Q: The target is UPF0434 protein R2A130_2067 from Ahrensia sp. R2A130, with this sequence: MASPKEVAKKKKAVPSVGHSAHAMRGEAPSLSVKMLELLVCPRSHGSLVYDETAQELTCKRSLLAYPVRDGVPILLESEARAIED

The starting minibinder is: SEIEELKELYNAIKEIREYVKNGDYEKARKLVEEVREKYGESKSPIAFFIYYQVERGLEMFDGEKFIELLDNLETMVEAYIEMYKSQ

Predicted starting complex, target first:
């Protein structure tokens, strides 16, 4: 003997009102040419090449492309994209 | 000197990692603040870059990913120190 089950409640998403308008005071850093020339891959210690269009830093030695988010390199292999060449 | 800055950063990163591993996030955050005070306006591109990675990493990632980042930064700082020593 089975009881009817009520339909699960639906919750409508309510827009969040919250602007953390700034993440940092002062000038948020972006990749500078000087720093780009000095960056090394955390896995291979090889050079990194900046792909500004893709917003990635690529290493030919490890075949990884690390994302750049809001001018911040994300130097984690777990976030990197594998390159085929 | 740049080598001494890198050695200080290396030691700070190791301490932050140990605090995070032990769940001492208050102490980790306090040490990150000390690193910001010292290197947040540094004119050394490497020192500033390492500091910024530490500060943004604490904000962006949970403990496991933050530890992975700190491990990577430690390796990078070692490489930079070796580059300066090879001069």

A: Every structure and binding effect described here is a computational prediction, not a measurement.

Q: The first step mutates the binder's glutamate 68 to lysine, asparagine 72 to methionine, methionine 76 to isoleucine and alanine 79 to asparagine. Is predicted binding tighter, looser or the same?

A: Much looser, with no reliable pose, so the starting design stays. All four sit on helix 4. Asn72 had hydrogen-bonded to the target's Leu75 backbone and Glu77, while Met76 lay against its Val40, Pro42 and Leu75. Disturbing both may contribute.

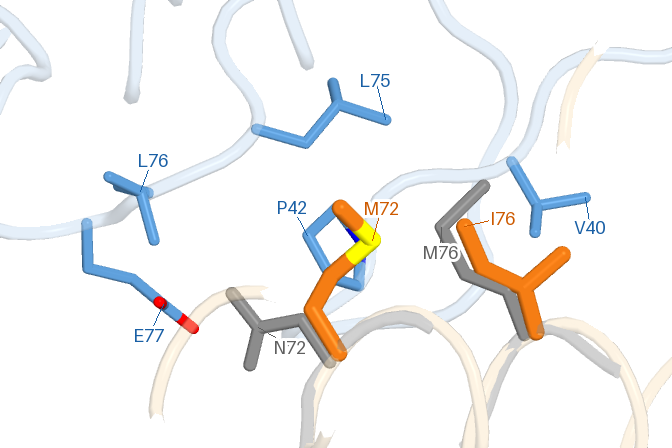
Asparagine 72 to methionine and methionine 76 to isoleucine, overlaid on the earlier pose near target Val40, Pro42 and Leu75, with old side chains gray, new ones orange and target residues blue. Dashes in these pictures mark polar contacts in a single prediction; only those that persist from model to model count as bonds in the text.

Q: True or false: phenylalanine 49 to glutamine, glutamate 55 to arginine, phenylalanine 61 to leucine and tyrosine 80 to tryptophan would favor predicted binding.

A: False; they strongly disfavor it and leave no credible pose. Phe49, on helix 3, normally nestles among the target's Met35, Leu39, Pro73 and Leu75, where polar glutamine is plausibly a poor fit.

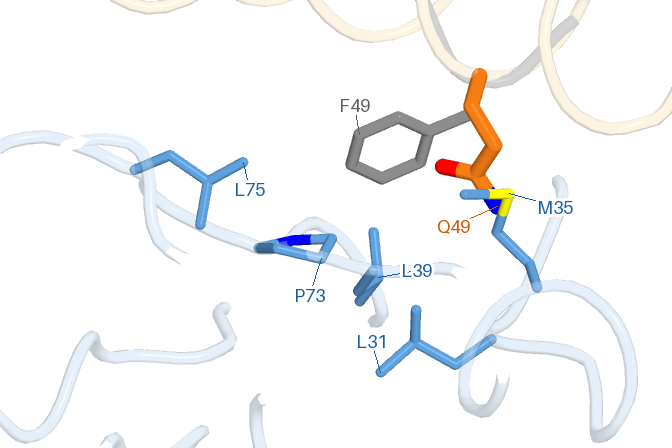
Phenylalanine 49 to glutamine, overlaid on the earlier pose near target Met35, Leu39, Pro73 and Leu75.

Q: Are glutamate 41 to lysine, tyrosine 52 to phenylalanine, phenylalanine 61 to tyrosine and threonine 75 to serine neutral for predicted binding?

A: No, they are beneficial, and this becomes the best design so far. The pose shifts. Where Thr75 only rested against the target's His45, Ser75 hydrogen-bonds to it and to the Pro42 backbone, which may explain the gain. Binder residue 52 moves from target Met24 to Val72, loop residue 61 keeps its partners, and Lys41 makes no lasting contact.

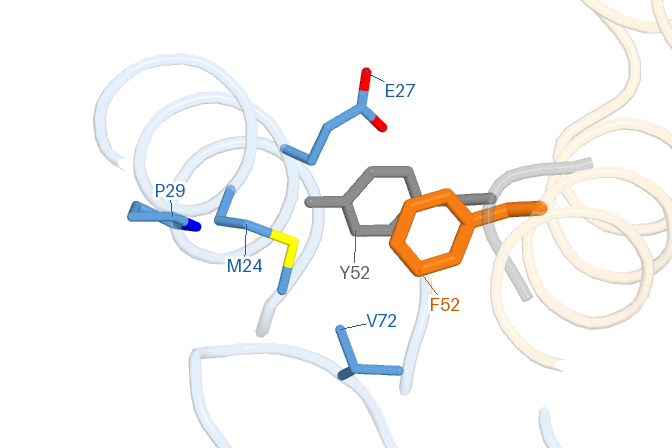
Tyrosine 52 to phenylalanine, with target Met24, Pro29 and Val72.

Q: With tyrosine 25 to isoleucine, proline 45 to leucine, asparagine 72 to serine and methionine 83 to arginine, does the binder lose predicted affinity?

A: No, it gains, and later steps build on this design. In a shifted pose, Leu45 on helix 3 reaches the target's Lys34 as well as Leu38, perhaps adding nonpolar coverage. Ser72 preserves the hydrogen bond to the target's Leu75 backbone. Arg83 only grazes the target, and Ile25 stays clear.

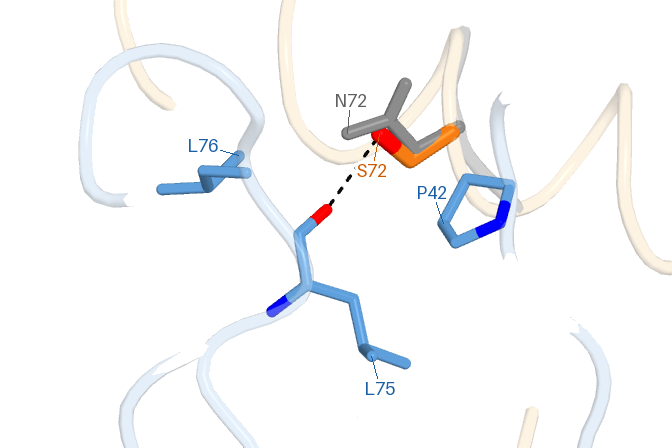
Asparagine 72 to serine beside target Pro42, Leu75 and Leu76, with the old binder overlaid on the new pose.

Q: What happens to predicted affinity with isoleucine 25 to tyrosine, leucine 45 to glutamate, arginine 56 to tyrosine and aspartate 62 to glycine?

A: It holds about steady, so the best design so far stays. Glu45 keeps the target's Lys34 but loses Leu38, while Tyr56 extends from target Val72 onto Met24 and Ile74. These effects may cancel.

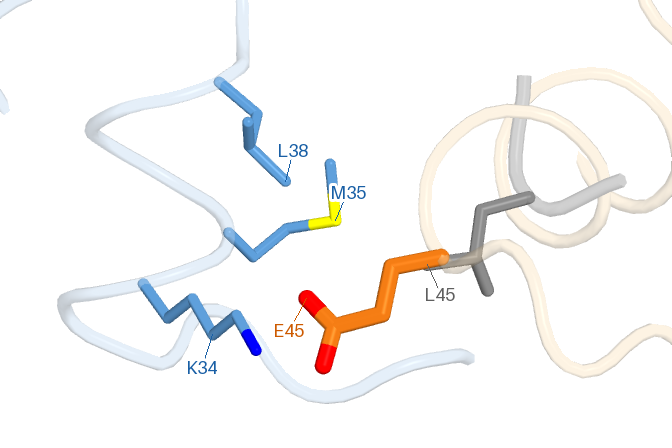
Leucine 45 to glutamate, with target Lys34, Met35 and Leu38.

Q: Do isoleucine 46 to leucine, phenylalanine 49 to arginine, tyrosine 61 to arginine and alanine 79 to lysine make a weaker or stronger predicted partner?

A: Far weaker, it appears, with no dependable pose. Positive charges replace side chains that met the target's Met35 and Leu39 patch, Leu76 and His45. Burying such charges is usually costly.

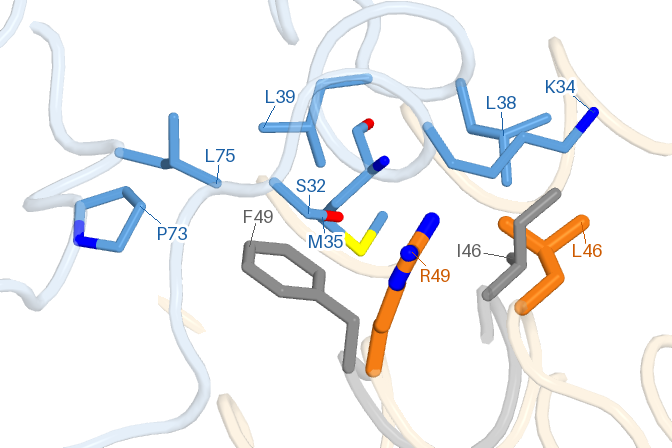
Phenylalanine 49 to arginine and isoleucine 46 to leucine, overlaid on the earlier pose near target Met35, Leu38 and Leu39.

Q: What is the predicted verdict on arginine 29 to lysine, leucine 45 to proline, leucine 69 to methionine and tyrosine 80 to phenylalanine: tighter, looser or the same?

A: Looser. Phe80, on helix 4, still touches the target's Val40 but lacks the hydroxyl that bonded to the Leu38 backbone. Pro45 only brushes the target, while Met69 keeps target Leu76. Either loss could matter.

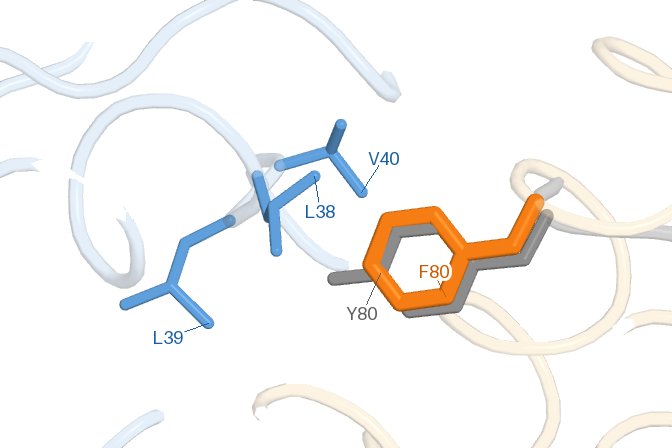
Tyrosine 80 to phenylalanine, with target Leu38, Leu39 and Val40.

Q: True or false: aspartate 24 to glutamate, phenylalanine 48 to tyrosine, glutamine 53 to leucine and methionine 76 to lysine would improve modelled binding.

A: False; it is much worse, and the pose is uncertain. Leucine cannot reproduce Gln53's hydrogen bond to the target's Pro73 backbone, and Lys76 would bring charge to its nonpolar Val40, Pro42 and Leu75.

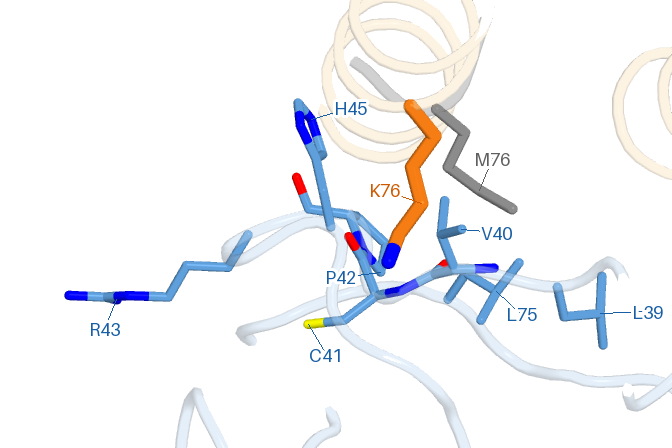
Methionine 76 to lysine, overlaid on the earlier pose near target Val40, Pro42 and Leu75.

Q: Is combining phenylalanine 49 to methionine, glutamate 55 to methionine, glutamate 59 to isoleucine and glutamate 68 to serine predicted to be neutral?

A: No, it is very detrimental, and no convincing pose emerges. Methionine may not fill Phe49's place despite being hydrophobic. Serine is probably too short to match Glu68's hydrogen bonds with the target's Glu77 backbone and Ser78.

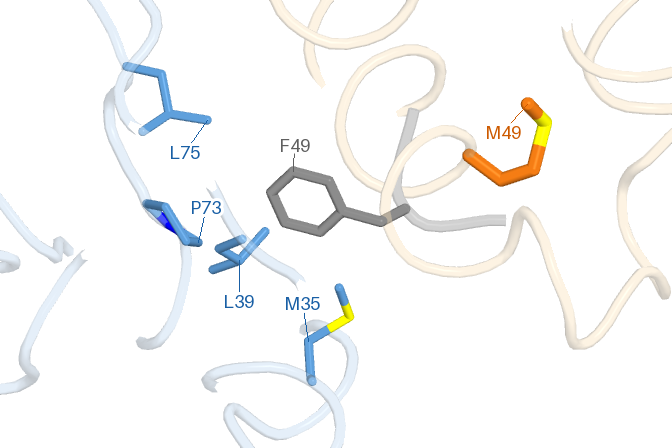
Phenylalanine 49 to methionine, overlaid on the earlier pose near target Met35, Leu39, Pro73 and Leu75.

Q: Do phenylalanine 49 to tyrosine, glutamate 59 to tyrosine, glutamate 68 to lysine and leucine 69 to glutamine cost predicted affinity?

A: Yes, affinity is lost. Tyr49 keeps the target's Met35, Leu39 and Pro73 but misses Leu75. Lys68 gives up glutamate's hydrogen bonds, and Gln69 puts a polar group against target Leu76. Any of these could contribute.

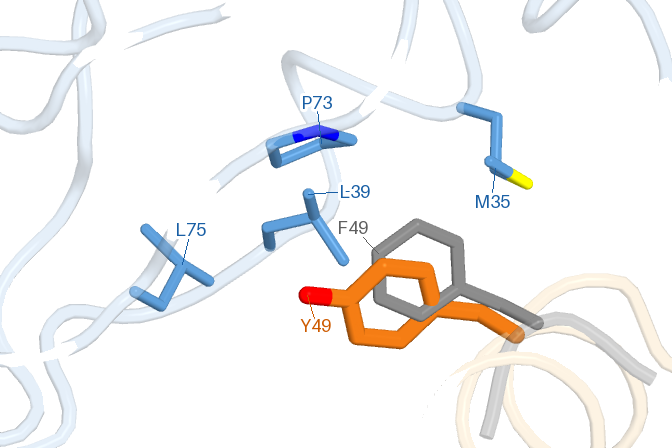
Phenylalanine 49 to tyrosine, with target Met35, Leu39, Pro73 and Leu75.

Q: How does predicted affinity respond to leucine 45 to glutamate, phenylalanine 52 to tyrosine, tyrosine 61 to phenylalanine and serine 72 to asparagine?

A: It falls sharply. Tyr52 gains a hydrogen bond to the target's Asp70 backbone, and Glu45 one to Ser32. But the pose shifts: Phe49 loses target Leu75, and Glu68 its bonds to the target backbone. The new contacts apparently do not compensate.

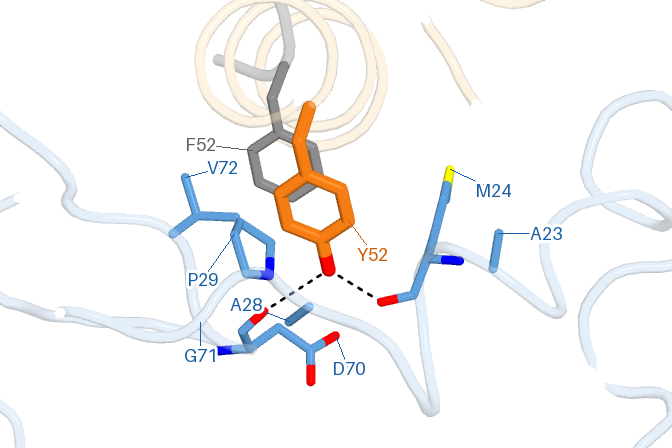
Phenylalanine 52 to tyrosine, with target Ala28, Pro29, Asp70 and Val72.

Q: Is the predicted partner weaker or stronger with arginine 56 to glycine, serine 72 to alanine, serine 75 to threonine and tyrosine 80 to histidine?

A: Much weaker, it seems, with no trustworthy pose. Ser72, Ser75 and Tyr80 all hydrogen-bonded to the target's backbone, so several anchors change at once. Glycine may also destabilize helix 3.

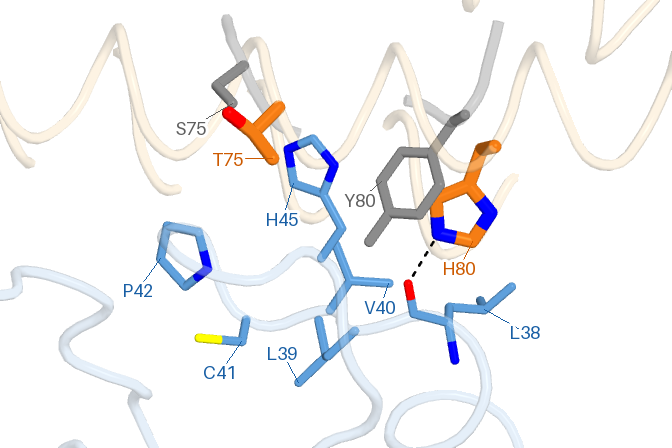
Serine 75 to threonine and tyrosine 80 to histidine, overlaid on the earlier pose near target Leu38, Val40, Pro42 and His45.

Q: Tighter, looser or the same in the prediction: isoleucine 25 to leucine, arginine 56 to methionine, glutamate 68 to isoleucine and methionine 76 to tryptophan?

A: Far looser, in a different pose altogether. Trp76 lands on the target's Pro29, Met35 and Val72, perhaps because it is too bulky for methionine's site. Ile68 leaves glutamate's hydrogen-bonding partners for target Lys34 and Leu38.

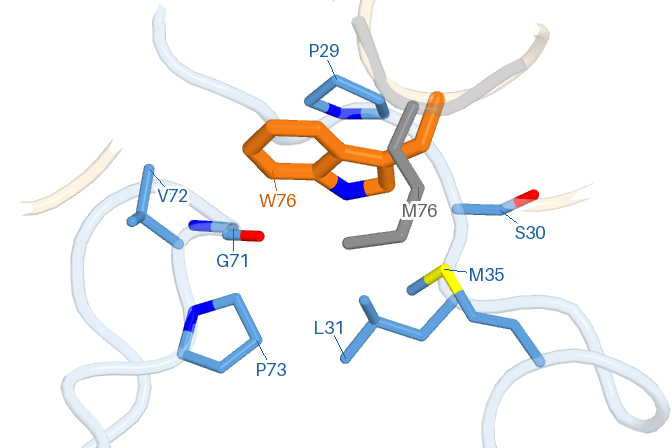
Methionine 76 to tryptophan near target Pro29, Met35 and Val72, with the old binder overlaid on the new pose.

Q: True or false: glutamate 55 to aspartate, glutamate 68 to glutamine, leucine 69 to proline and tyrosine 80 to phenylalanine would help predicted binding.

A: False; they hurt it badly, and the pose is unresolved. Proline probably distorts helix 4 where Leu69 met the target's Leu76, and Tyr80's hydroxyl is gone again.

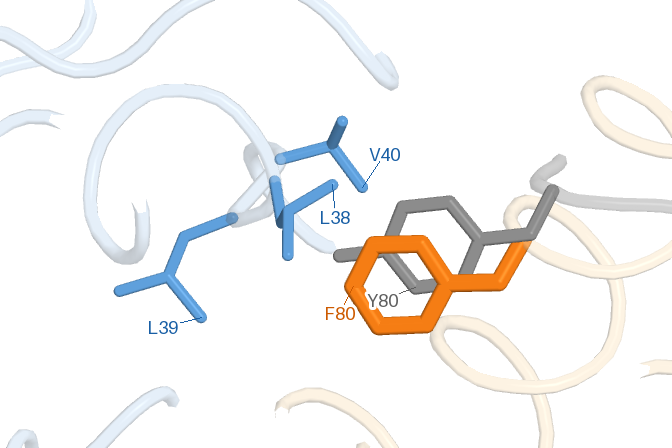
Tyrosine 80 to phenylalanine, with target Leu38, Leu39 and Val40.

Q: Are asparagine 22 to threonine, glutamate 55 to isoleucine, glutamate 59 to alanine and aspartate 62 to asparagine neutral in the prediction?

A: Yes, about neutral, so they are not kept. None of these positions had a firm contact. In a shifted pose, Ile55 meets the target's Met24 and Ala59 its Ser20, with no clear benefit.

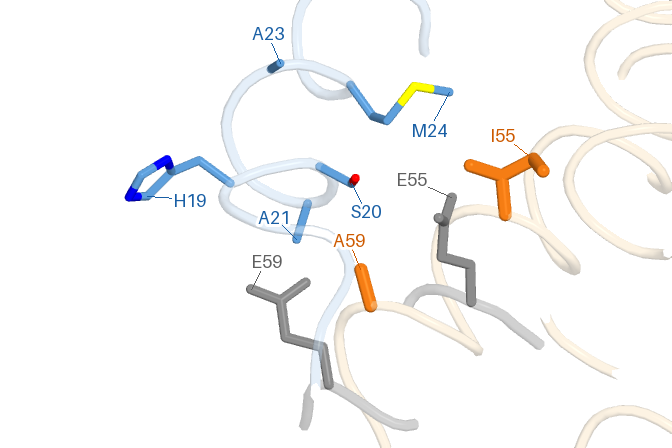
Glutamate 59 to alanine and glutamate 55 to isoleucine, with target Ser20, Ala23 and Met24.

Q: Is predicted affinity lost with arginine 29 to glutamine, isoleucine 46 to valine, arginine 56 to tryptophan and glutamate 59 to valine?

A: No, it is roughly preserved, and the best design so far stands. Val46 still touches the target's Leu38. Trp56 adds target Met24 and Arg25 to Val72, and Val59 also reaches Met24. Extra packing there again seems to add little.

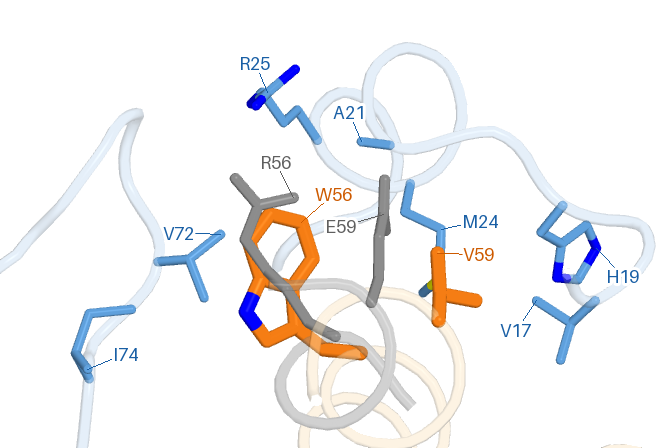
Arginine 56 to tryptophan and glutamate 59 to valine, with target Met24, Arg25 and Val72.

Q: What becomes of predicted affinity with isoleucine 25 to tyrosine, phenylalanine 49 to leucine, glutamate 55 to tryptophan and tyrosine 80 to leucine?

A: It drops steeply as the pose shifts. Leu49 touches the target's Met35, Leu36 and Leu39 but no longer Pro73 or Leu75. Leu80 keeps target Val40 without the bond to Leu38. Tyr25 and Trp55 make no stable contact, so the losses at 49 and 80 are the likelier causes.

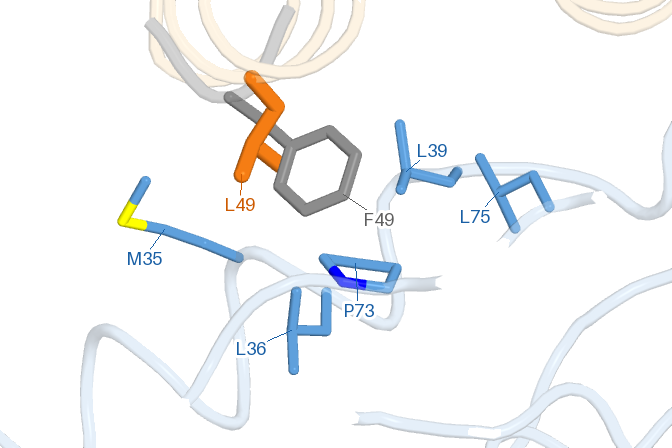
Phenylalanine 49 to leucine, with target Met35, Leu36, Leu39, Pro73 and Leu75.

Q: Which design is best overall?

A: The one from the fourth step, which also carries the third step's mutations and is predicted to bind better than the start: SEIEELKELYNAIKEIREYVKNGDIEKARKLVEEVREKYGKSKSLIAFFIYFQVERGLEMYDGEKFIELLDSLESMVEAYIERYKSQ

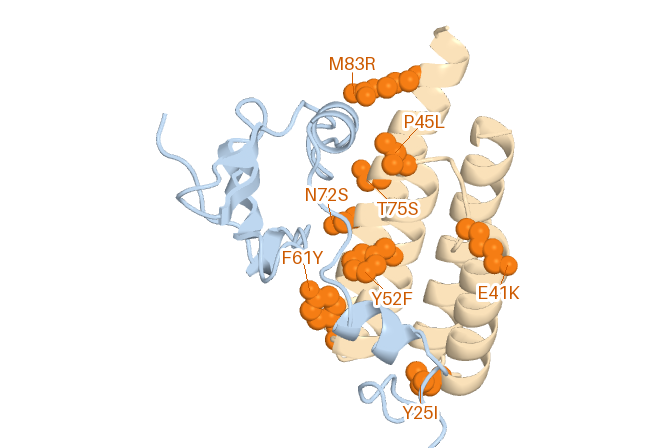
The whole final complex, with the target pale blue, the binder pale orange and side chains that differ from the start as orange spheres.

Q: What does this target want from a binder?

A: Mutations always came in groups, so each position's role is inferred. The predictions favor a nonpolar center: binder Phe49 on the target's Met35, Leu39, Pro73 and Leu75, Met76 on its Val40, Pro42 and Leu75, and Leu69 on its Leu76. Binder Leu45, Phe52 and Tyr61 extend this packing.

Around that center, they favor hydrogen bonds to the target's backbone: Gln53 to Pro73, Glu68 to Glu77 and Ser78, Ser72 to Leu75, Ser75 to Pro42, and Tyr80 to Leu38. Ser75 also bonds to target His45.

Every variant that replaces binder Phe49, Glu68, Leu69, Met76 or Tyr80 fares worse. The predictions argue against charge or a poor size match in the center, proline within helix 4, and losing Tyr80's hydroxyl. Binder positions 55, 56 and 59 can accept some substitutions, but more packing near the target's Met24 brings no clear predicted gain.